The target is the phage tail assembly chaperone protein, TAC, from Thermoactinomycetaceae; the chain used may be a single domain of it. What this page gives is computed throughout: the structures are models, and each statement about binding is a predicted change, not a measured one.

Target sequence: MANKQAGYVSIKLDKQRKFKYTFNALVELEDILGKGFGQMEGNFKMKDLRSIVWAGLIHESPDLTVEEAGDLIDQAESIEAVAKAATEAIEMTVGNKKK

The binder is a nanobody. Both chains are numbered straight through from their first residue, so the numbers don't follow an antibody numbering scheme.

Starting nanobody: QVQLVESGGGSVQPGESLRLSCQASGRDSNLDRMAWYRQAPGKQRELVARIWESGNIYYGDSAWGRFTISRDNTRNTVYLQMTSLNVEDTAVYYCNGFLVTVGSIIRIDDYWGRGTQVTVSS

Structure prediction before any mutation:
């Protein structure tokens, strides 16, 4: 009955990988997207998804490029599954401190 | 469009239990994440608990150890089992959810119910 989460969301890309958004990754992502992540609603372009996936993978793949993250998306079962998993993982970091 | 309808609110005495339900209906009503929020008079709305379709759960401080969130994806319904209720749990409880969809863009839509009143008093 503990309020514990793994801190990551698993996603099948080329293999099973773990989305995890560290604070530093979110800061880099905020710079790239030009907006903060305090709100989980809105519209995102496909290039935004590539950057979002990159930011979620660098915690265990620090040499991954944004372009390579795009190649990984191509190997997923669907873009929708990737977007859902990434959104869930982001909420684990930013949503835990809701007021 | 998705509609969220809460039920199960009411008046109870301290120490008693209530079970809230919220059913999502309409087009694309299998929401990715569902949640319960509450707002007591004069207070800010606060997260009680949330549950993702994946099964990942988070409890806010007010719910920890006393409340249980669950969902039935076949009925598009989320539940909040509340136990050991006290006067401080008196509030309007709101169902919330959002849906991630992909078309020409990635869209995140957020939905709210009208709320159900829970009153705990002697």
């Amino acid at each position: 009955m503990a309020n514990k989460q793994a801190g990551y969301v698993s996603i099948k890309l080329d293999k099973q990988r773990k989305f995890k958004y560290t604070f530093n990754a979110l800061v880099e992502l905020e710079d790239i997207l030009g907006k903060g992540f305090g709100q989980m609603e809105g519209n995102f372009k496909m290039k935004d998804l590539r950057s979002i996936v990159w930011a979620g993978l660098i915690h265990e793949s620090p040499d991954l490029t944004v372009e390579e993250a795009g190649d990984l998306i191509d190997q997923a079962e669907s873009i929708e599954a990737v977007a859902k998993a990434a959104t869930e993982a982001i909420e684990m970091t930013v949503g835990n401190k809701k007021k | 469009q998705v509609q969220l309808v809460e039920s199960g609110g009411g008046s109870v005495q301290p120490g008693e239990s209530l079970r809230l339900s919220c059913q999502a209906s309409g087009r694309d009503s299998n929401l990715d994440r569902m949640a319960w929020y509450r707002q007591a008079p004069g207070k800010q709305r606060e997260l009680v608990a949330r549950i993702w379709e994946s099964g990942n759960i988070y409890y806010g401080d007010s719910a920890w150890g006393r409340f249980t969130i669950s969902r039935d994806n076949t009925r598009n319904t989320v539940y909040l089992q509340m136990t050991s209720l006290n006067v401080e749990d008196t509030a309007v409880y709101y169902c919330n959810g959002f849906l991630v969809t992909v078309g020409s863009i990635i869209r995140i839509d957020d939905y709210w119910g009208r709320g159900t009143q829970v009153t705990v008093s002697s």

In the starting model, the nanobody sat against a helix near the target's C-terminal end and a loop around E41 to F44. CDR2 covered the helix. Its R50 paired with the target's E91, W52 lay on T87, E88 and E91, S54 and N56 hydrogen-bonded to E88, and Y58 reached N3 and N96. CDR1 added D32 against K84 and R33 against E91, both salt bridges. CDR3 supplied most of the greasy contact: V100 on A83, K84 and T87, V102 on I79 and E80, and I106 on F44 and L49. Each candidate below was built on the working design, the best one so far.

## Candidate 1: W52→F + D110→R

For binding to the target, W52→F + D110→R was predicted to be harmful. In CDR2, W52 had packed on T87, E88 and E91 and hydrogen-bonded to E91; F52 kept only the packing on E88 and E91. At the end of CDR3, D110 had sat near the target's E41, negative beside negative. R110 packed on E41 and formed a salt bridge with E91, but R50's own salt bridge with E91 disappeared. The new charge pair may simply have replaced the old one. The working design stayed as it was.

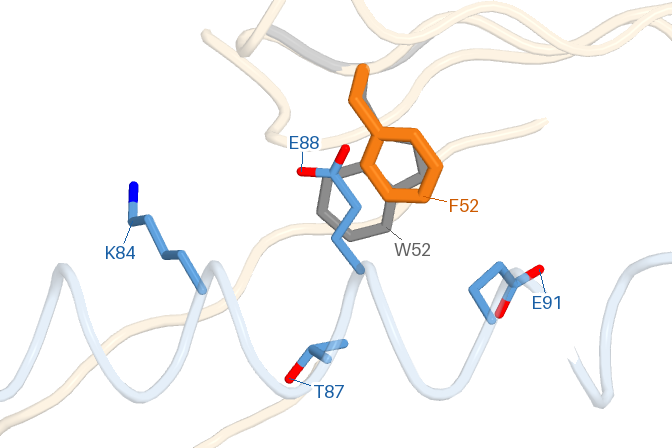
W52→F in CDR2 beside target residues K84, T87, E88 and E91, with the old side chain gray, the new one orange and the target's residues blue. Only one of the repeated predictions is pictured each time, with dashes for its possible hydrogen bonds; the text counts only contacts that most of the models share.

## Candidate 2: W52→F + I105→T

The model says W52→F + I105→T leaves the interface with the target about as strong as before. F52 again packed on E88 and E91 without the tryptophan's hydrogen bond. In CDR3, I105 had packed on the target's N43, and T105 hydrogen-bonded to it instead, a reasonable swap beside a polar residue. R50 lost its salt bridge with E91, which might have been expected to cost something, so the contacts don't fully explain the level result. Neither change was carried forward.

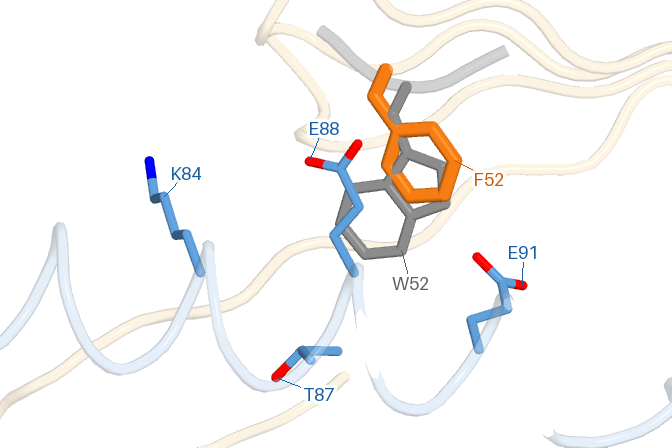
W52→F in CDR2 beside target residues K84, T87, E88 and E91.

## Candidate 3: D32→E + G103→F + I105→V

The binder bearing D32→E + G103→F + I105→V was predicted to engage the target far less tightly than the working design. Yet the contacts at the changed positions hardly moved. E32 in CDR1 kept the salt bridge with K84, V105 still packed on N43, and F103 only grazed M46, as G103 had. The losses lay elsewhere: Y58's hydrogen bond to N96, V100's packing on A83 and I106's packing on F44. Bulk at 103 may have disturbed CDR3, but the three changes came together and none can be singled out. The working design stood.

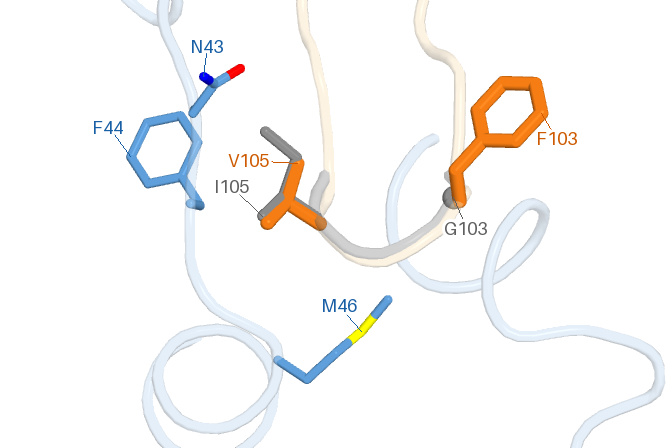
G103→F and I105→V in CDR3 beside target residues N43, F44 and M46.

## Candidate 4: R50→N + N56→Y + V102→F

Changes: R50→N + N56→Y + V102→F; predicted binding: much weaker than the working design. R50 had been the main positive charge facing E91, N56 had hydrogen-bonded to E88 and packed on M92, and V102 in CDR3 had packed on I79 and E80. The model gave no trustworthy placement for this candidate, so its new contacts can't be read. Losing a positive charge opposite E91 is a plausible part of the problem, though the other two changes may share it. None was kept.

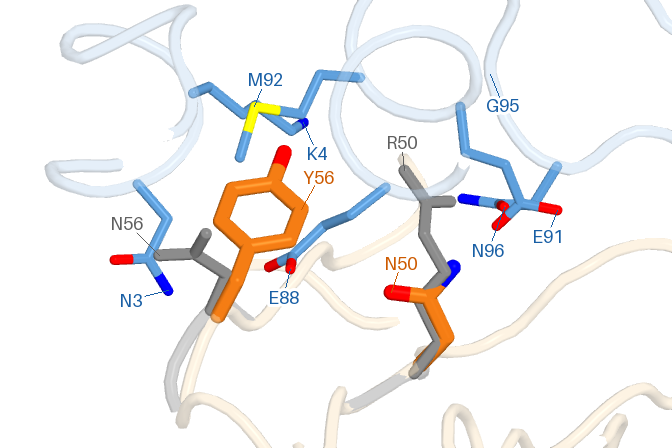
R50→N and N56→Y in CDR2 beside target residues N3, K4, E88, E91, M92, G95 and N96.

## Candidate 5: F98→Y + D110→R

For binding to the target, F98→Y + D110→R was predicted to be beneficial. Y98 in CDR3 packed on T87 just as F98 had. R110 took the place of an acid beside E41, packing on that residue and hydrogen-bonding to its backbone. V100's backbone also gained a hydrogen bond to K84, while W52 lost its packing on T87. Trading repulsion for attraction at E41 probably helped, but D110→R had fared worse alongside W52→F, so its value seemed to depend on its company. Both changes were carried into the working design.

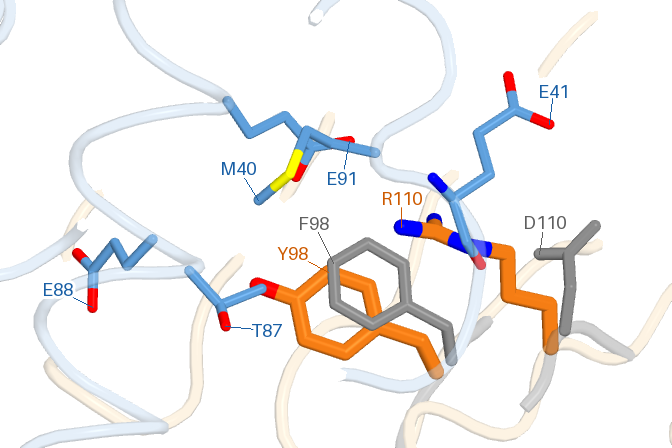
F98→Y and D110→R in CDR3 beside target residues M40, E41, T87, E88 and E91.

## Candidate 6: R33→T + Y98→F + I108→A

The model says R33→T + Y98→F + I108→A weakens the interface with the target by a large margin. The whole binder shifted on the target. T33 no longer held the salt bridge R33 had made with E91, F98 was left with only glancing contact with T87 and E91, and A108 made no steady contact where I108 had packed on F44. R110 picked up a salt bridge with E91, but S54 lost its hydrogen bond to E88. Less greasy surface at 108 may have loosened CDR3, though the three changes can't be separated. The working design kept R33, Y98 and I108.

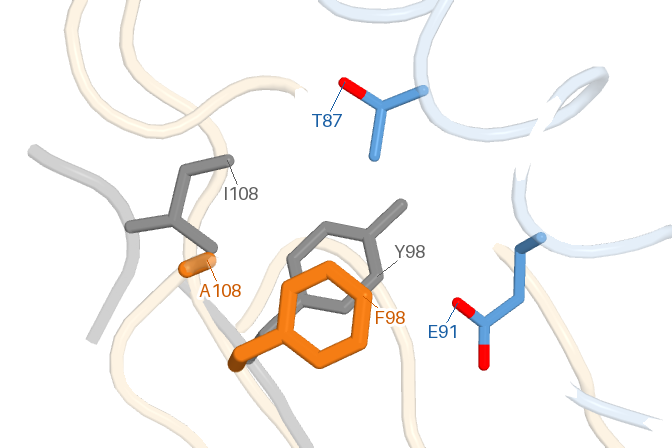
Y98→F and I108→A in CDR3 beside target residues T87 and E91, with the old binder laid onto the new pose.

## Candidate 7: W52→F + Y58→N

The binder bearing W52→F + Y58→N was predicted to engage the target about as tightly as the working design. F52 held the packing on E88 and E91 but not the hydrogen bond to E91. Y58 had packed on N96; the smaller N58 made only passing contact with N3, Q5 and M92. R50's hydrogen bond to the backbone of G95 and V100's to K84 also went. Nothing in the contacts clearly makes up for those losses. Neither change was adopted.

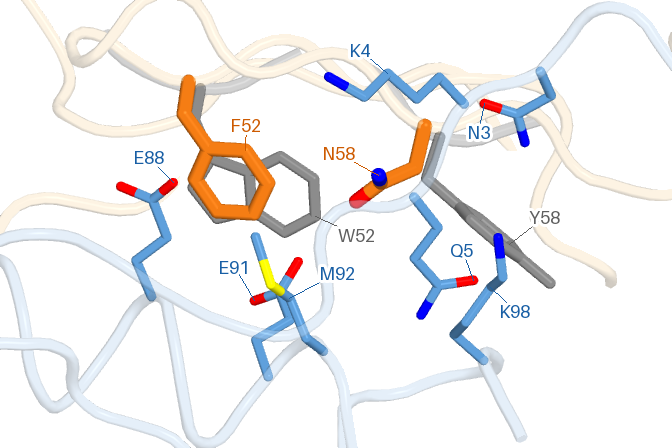
W52→F and Y58→N in CDR2 beside target residues N3, K4, Q5, E88, E91, M92 and K98.

## Candidate 8: W52→F + I105→T

Changes: W52→F + I105→T; predicted binding: much weaker than the working design. This pair had been neutral on the starting design, but here it met Y98 and R110. Locally it looked sound: F52 packed on E88, E91 and M92, and T105 hydrogen-bonded to N43. I108 even gained contacts with M40, E41 and G42. V100, however, lost its packing on A83 and T87 and its hydrogen bond to K84, and that lost contact on the helix may be where the cost lay. The working design was unchanged.

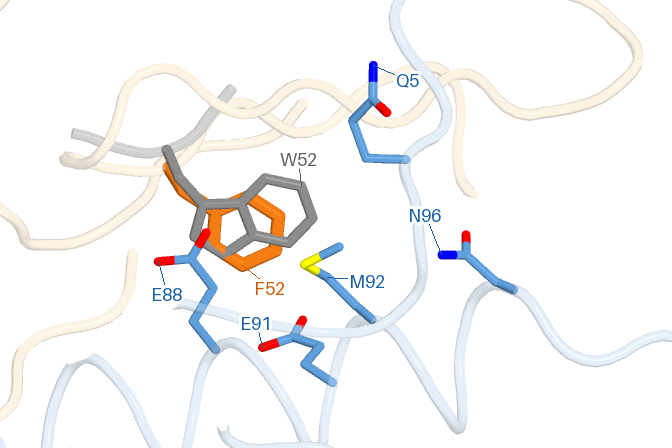
W52→F in CDR2 beside target residues Q5, E88, E91, M92 and N96.

## Candidate 9: W52→H + S54→R + T101→R

For binding to the target, W52→H + S54→R + T101→R was predicted to be harmful. H52 packed on E88 alone, where W52 had covered both E88 and E91. R54 turned S54's hydrogen bond to E88 into a salt bridge, while R101 found no steady partner. R50 and V100 each lost a hydrogen bond. The extra positive charge suited E88 on paper, but the smaller ring at 52 covered less of the helix, which may have outweighed it. None of the three was kept.

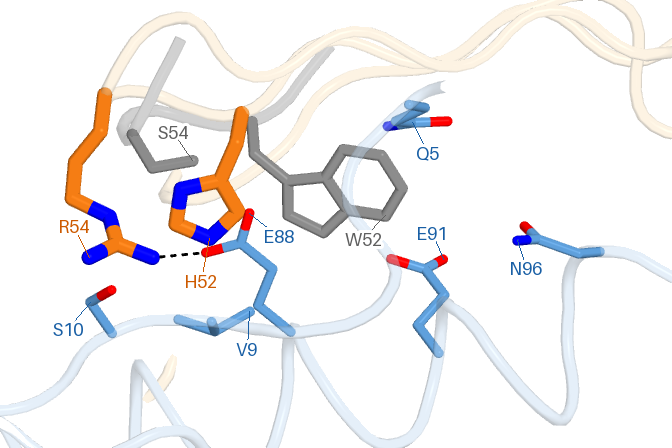
W52→H and S54→R in CDR2 beside target residues Q5, V9, S10, E88, E91 and N96.

## Candidate 10: D32→Y + N56→D

The model says D32→Y + N56→D weakens the interface with the target severely. D32 had paired with K84, and N56 had hydrogen-bonded to E88 and packed on M92. No dependable placement came out, so the new contacts are unknown. The charges do offer a likely reason: Y32 can't form a salt bridge with K84, and D56 brings a negative charge towards E88. Both positions went back to what they had been.

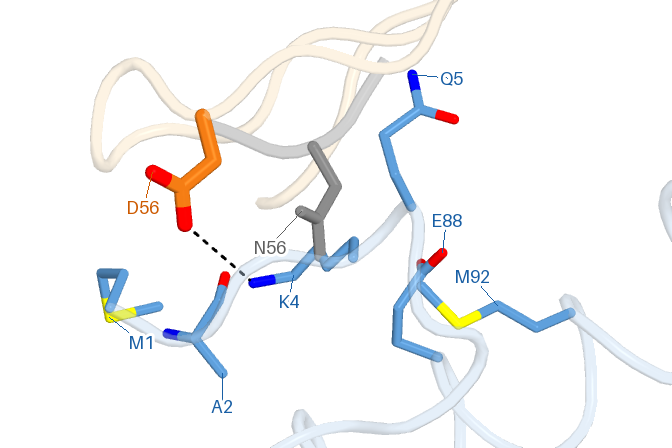
N56→D in CDR2 beside target residues M1, A2, K4, Q5, E88 and M92.

## Candidate 11: W52→F + Y58→N + I105→T

The binder bearing W52→F + Y58→N + I105→T was predicted to engage the target more tightly than the working design. F52 packed on E88 and E91, N58 moved from N96 to pack on Q5, and T105 hydrogen-bonded to N43. I108 gained packing on M40 and E41. On this same background, the pair without Y58→N had been much weaker and the pair without I105→T merely level, so each of those two changes helped in the presence of the others. Why they cooperate isn't clear from the contacts. All three joined the working design.

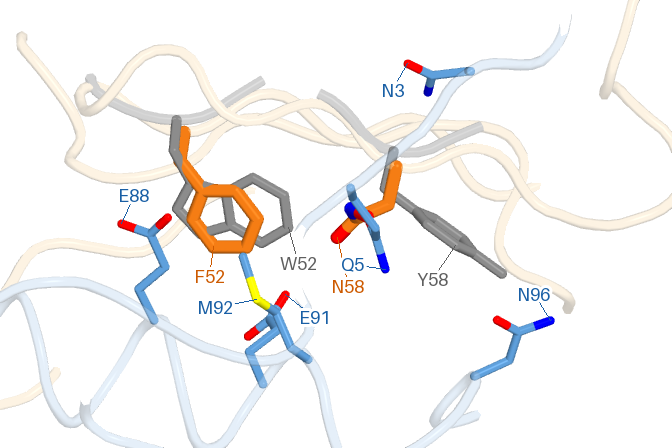
W52→F and Y58→N in CDR2 beside target residues N3, Q5, E88, E91, M92 and N96.

## Candidate 12: N56→K + T105→F

Changes: N56→K + T105→F; predicted binding: weaker than the working design. K56 formed a salt bridge with E88 and still packed on M92, and F105 packed on N43 in place of T105's hydrogen bond. Meanwhile F52 lost its packing on E91 and S54 its hydrogen bond to E88. A greasy ring is a poorer match for polar N43 than threonine, which may have contributed. The working design kept N56 and T105.

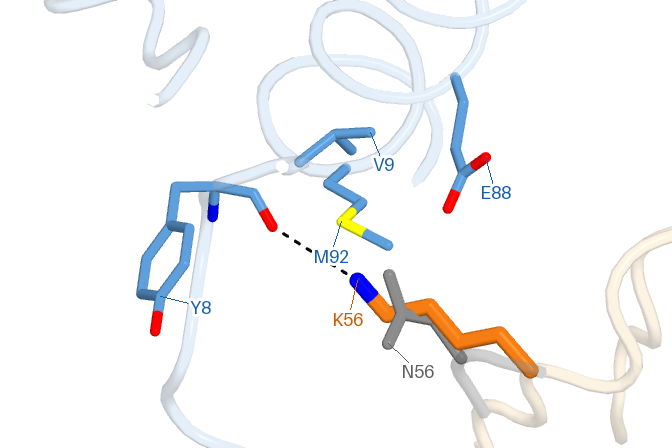
N56→K in CDR2 beside target residues Y8, V9, E88 and M92.

## Candidate 13: F52→N + Y59→W

For binding to the target, F52→N + Y59→W was predicted to be severely harmful. F52 had packed on E88 and E91, and Y59, also in CDR2, had packed on N3. The model couldn't settle on a placement, so no new contacts can be trusted. Asparagine has no aromatic ring to lay over the helix, a likely handicap, but the tryptophan at 59 may have mattered too. Neither change went forward.

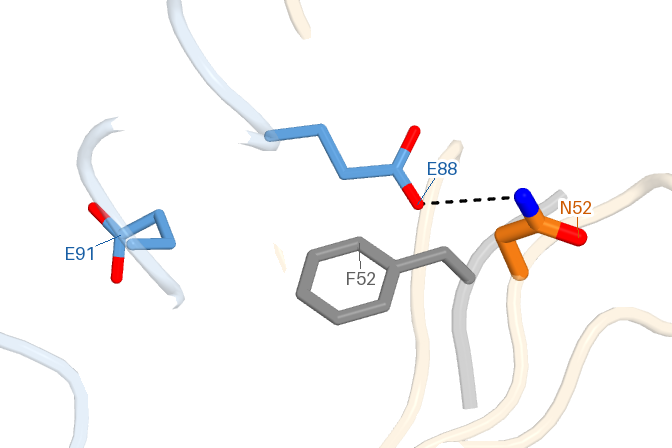
F52→N in CDR2 beside target residues E88 and E91.

## Candidate 14: R33→S + I106→F

The model says R33→S + I106→F strengthens the interface with the target. R33 had held a salt bridge with E91, and S33 made no steady contact. In CDR3, I106 had packed on M46 and L49; F106 packed on M40, F44, L49, I52 and A83 and kept the backbone pairing with F44. A larger greasy ring among mostly greasy neighbors is the likelier source of the gain, although the two changes weren't tested apart. N58 also gained a hydrogen bond to the backbone of M92. Both changes entered the working design.

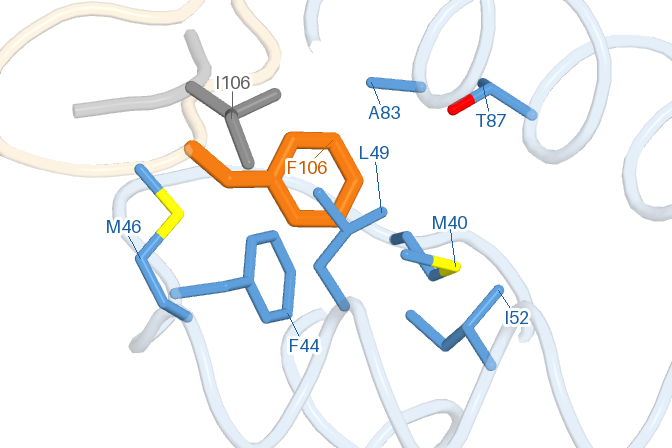
I106→F in CDR3 beside target residues M40, F44, M46, L49, I52, A83 and T87.

## Candidate 15: Y98→N + V102→F

The binder bearing Y98→N + V102→F was predicted to engage the target far less tightly than the working design. F102 actually touched more, adding M46 and L49 to V102's contacts with I79 and E80. N98, though, only brushed E91 where Y98 had packed on T87 and E91, and R50 and F106 each lost some packing. Losing the aromatic ring at 98 may have hurt, but the larger residue at 102 can't be cleared. The working design kept Y98 and V102.

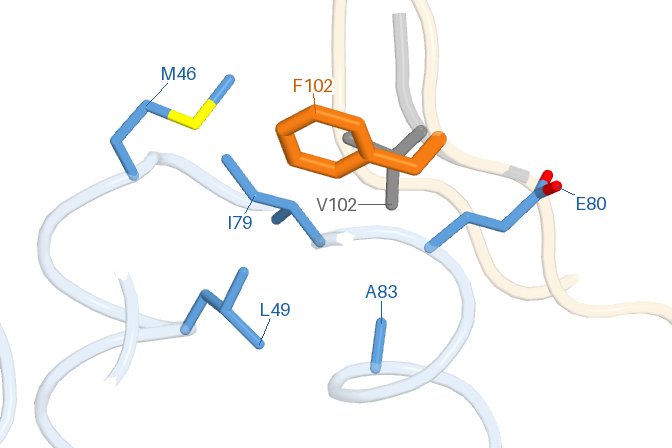
V102→F in CDR3 beside target residues M46, L49, I79, E80 and A83.

## Candidate 16: V100→M + T105→Q

Changes: V100→M + T105→Q; predicted binding: weaker than the working design. M100 stayed on A83 and K84 but gave up T87 and the backbone hydrogen bond to K84. Q105 touched several loop residues lightly and lost the hydrogen bond to N43. E53 gained a salt bridge with K84, evidently not enough to compensate. The longer side chains seem to have fitted less well, though their shares are unknown. Neither was kept.

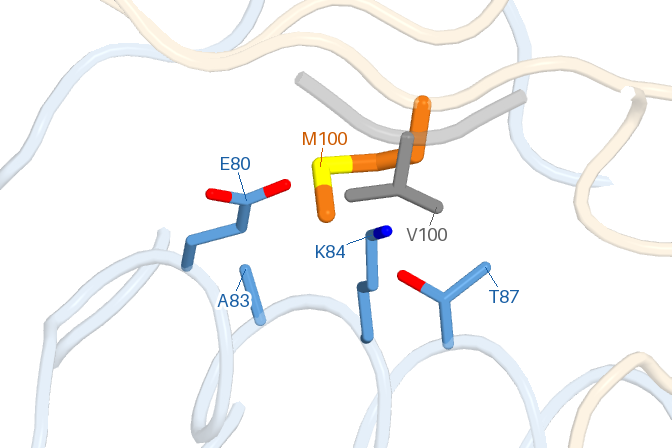
V100→M in CDR3 beside target residues E80, A83, K84 and T87.

## Candidate 17: Y59→F + Y98→N + S104→F

For binding to the target, Y59→F + Y98→N + S104→F was predicted to be harmful. N98 hydrogen-bonded to E91 but no longer packed on T87. F59 and F104 made only light contact, much as Y59 and S104 had. R50 lost packing on E91, and F106 lost M40. One polar contact at 98 may be a poor trade for an aromatic ring, but the other changes blur the picture. The working design stood.

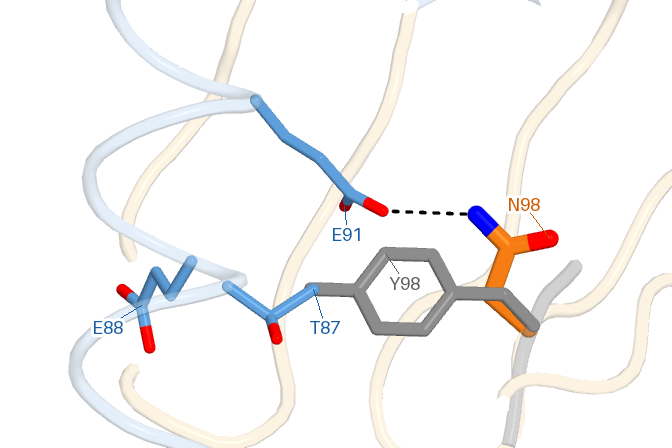
Y98→N in CDR3 beside target residues T87, E88 and E91.

## Candidate 18: F52→W + F106→I

The model says F52→W + F106→I weakens the interface with the target by a wide margin. Both changes restored starting residues. W52 packed on E88 and E91 but not M92, which F52 had reached. I106 kept F44 and L49, picked up M46, and lost M40, I52 and A83. Less greasy contact at both sites fits the drop, without showing which mattered more. The working design kept both phenylalanines.

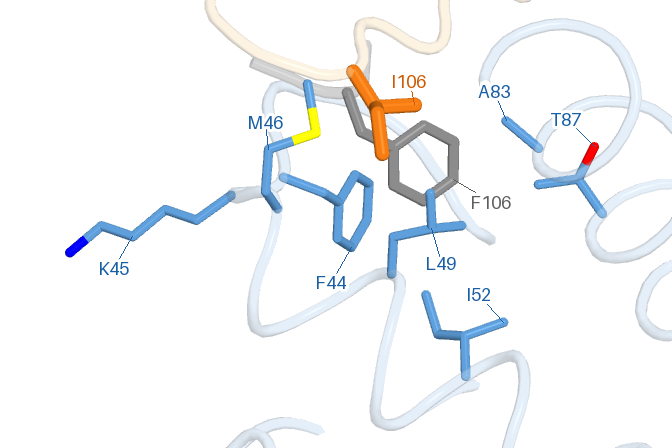
F106→I in CDR3 beside target residues F44, K45, M46, L49, I52, A83 and T87.

## Where the design ended up

The best design was the one that took in R33→S + I106→F, and it was predicted to bind far better than the start. It differs from the start by R33→S, W52→F, Y58→N, F98→Y, I105→T, I106→F and D110→R.

Final nanobody: QVQLVESGGGSVQPGESLRLSCQASGRDSNLDSMAWYRQAPGKQRELVARIFESGNINYGDSAWGRFTISRDNTRNTVYLQMTSLNVEDTAVYYCNGYLVTVGSTFRIDRYWGRGTQVTVSS

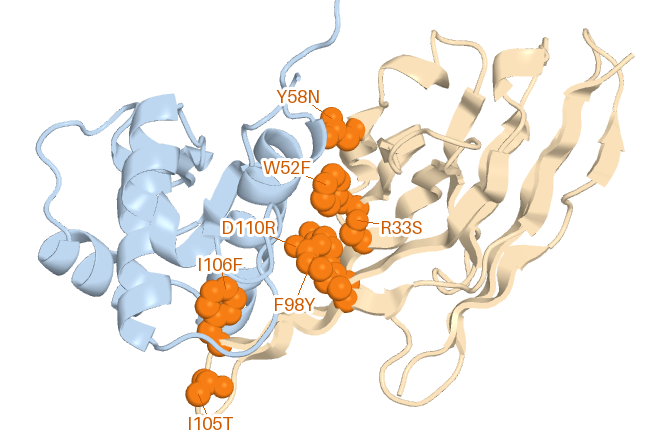
The whole final complex, with the target in pale blue, the binder in pale orange and the side chains that differ from the start as orange spheres.

## What this target wants from a binder

The predictions favor a binder that answers the acidic helix with positive charge and aromatic cover. R50 belongs opposite E91, and R110 suits the stretch between E41 and E91 better than an acid, though its benefit varied with its partners. At 52 an aromatic ring looks right; phenylalanine paid off only with N58 and T105, and histidine and asparagine both appeared in weaker candidates. S54 and N56 do well as small polar partners for E88. Adding charge there didn't help: R54 and K56 each gained a salt bridge in candidates that still fell.

CDR3 carries the greasy half. Phenylalanine at 106 is favored among M40, F44, L49, I52 and A83, and I108 is worth keeping. Valine at 100 and 102 is the safer choice, since larger replacements came only in losing candidates. Position 98 favors tyrosine over asparagine, and 105 favors threonine, which can hydrogen-bond to N43.

D32 should stay opposite K84, while R33 seems dispensable despite its salt bridge. Most of these warnings come from changes made together, so they are leanings and not rules. The broader lesson is that a new contact is no guarantee: several candidates gained one and were still predicted to bind worse.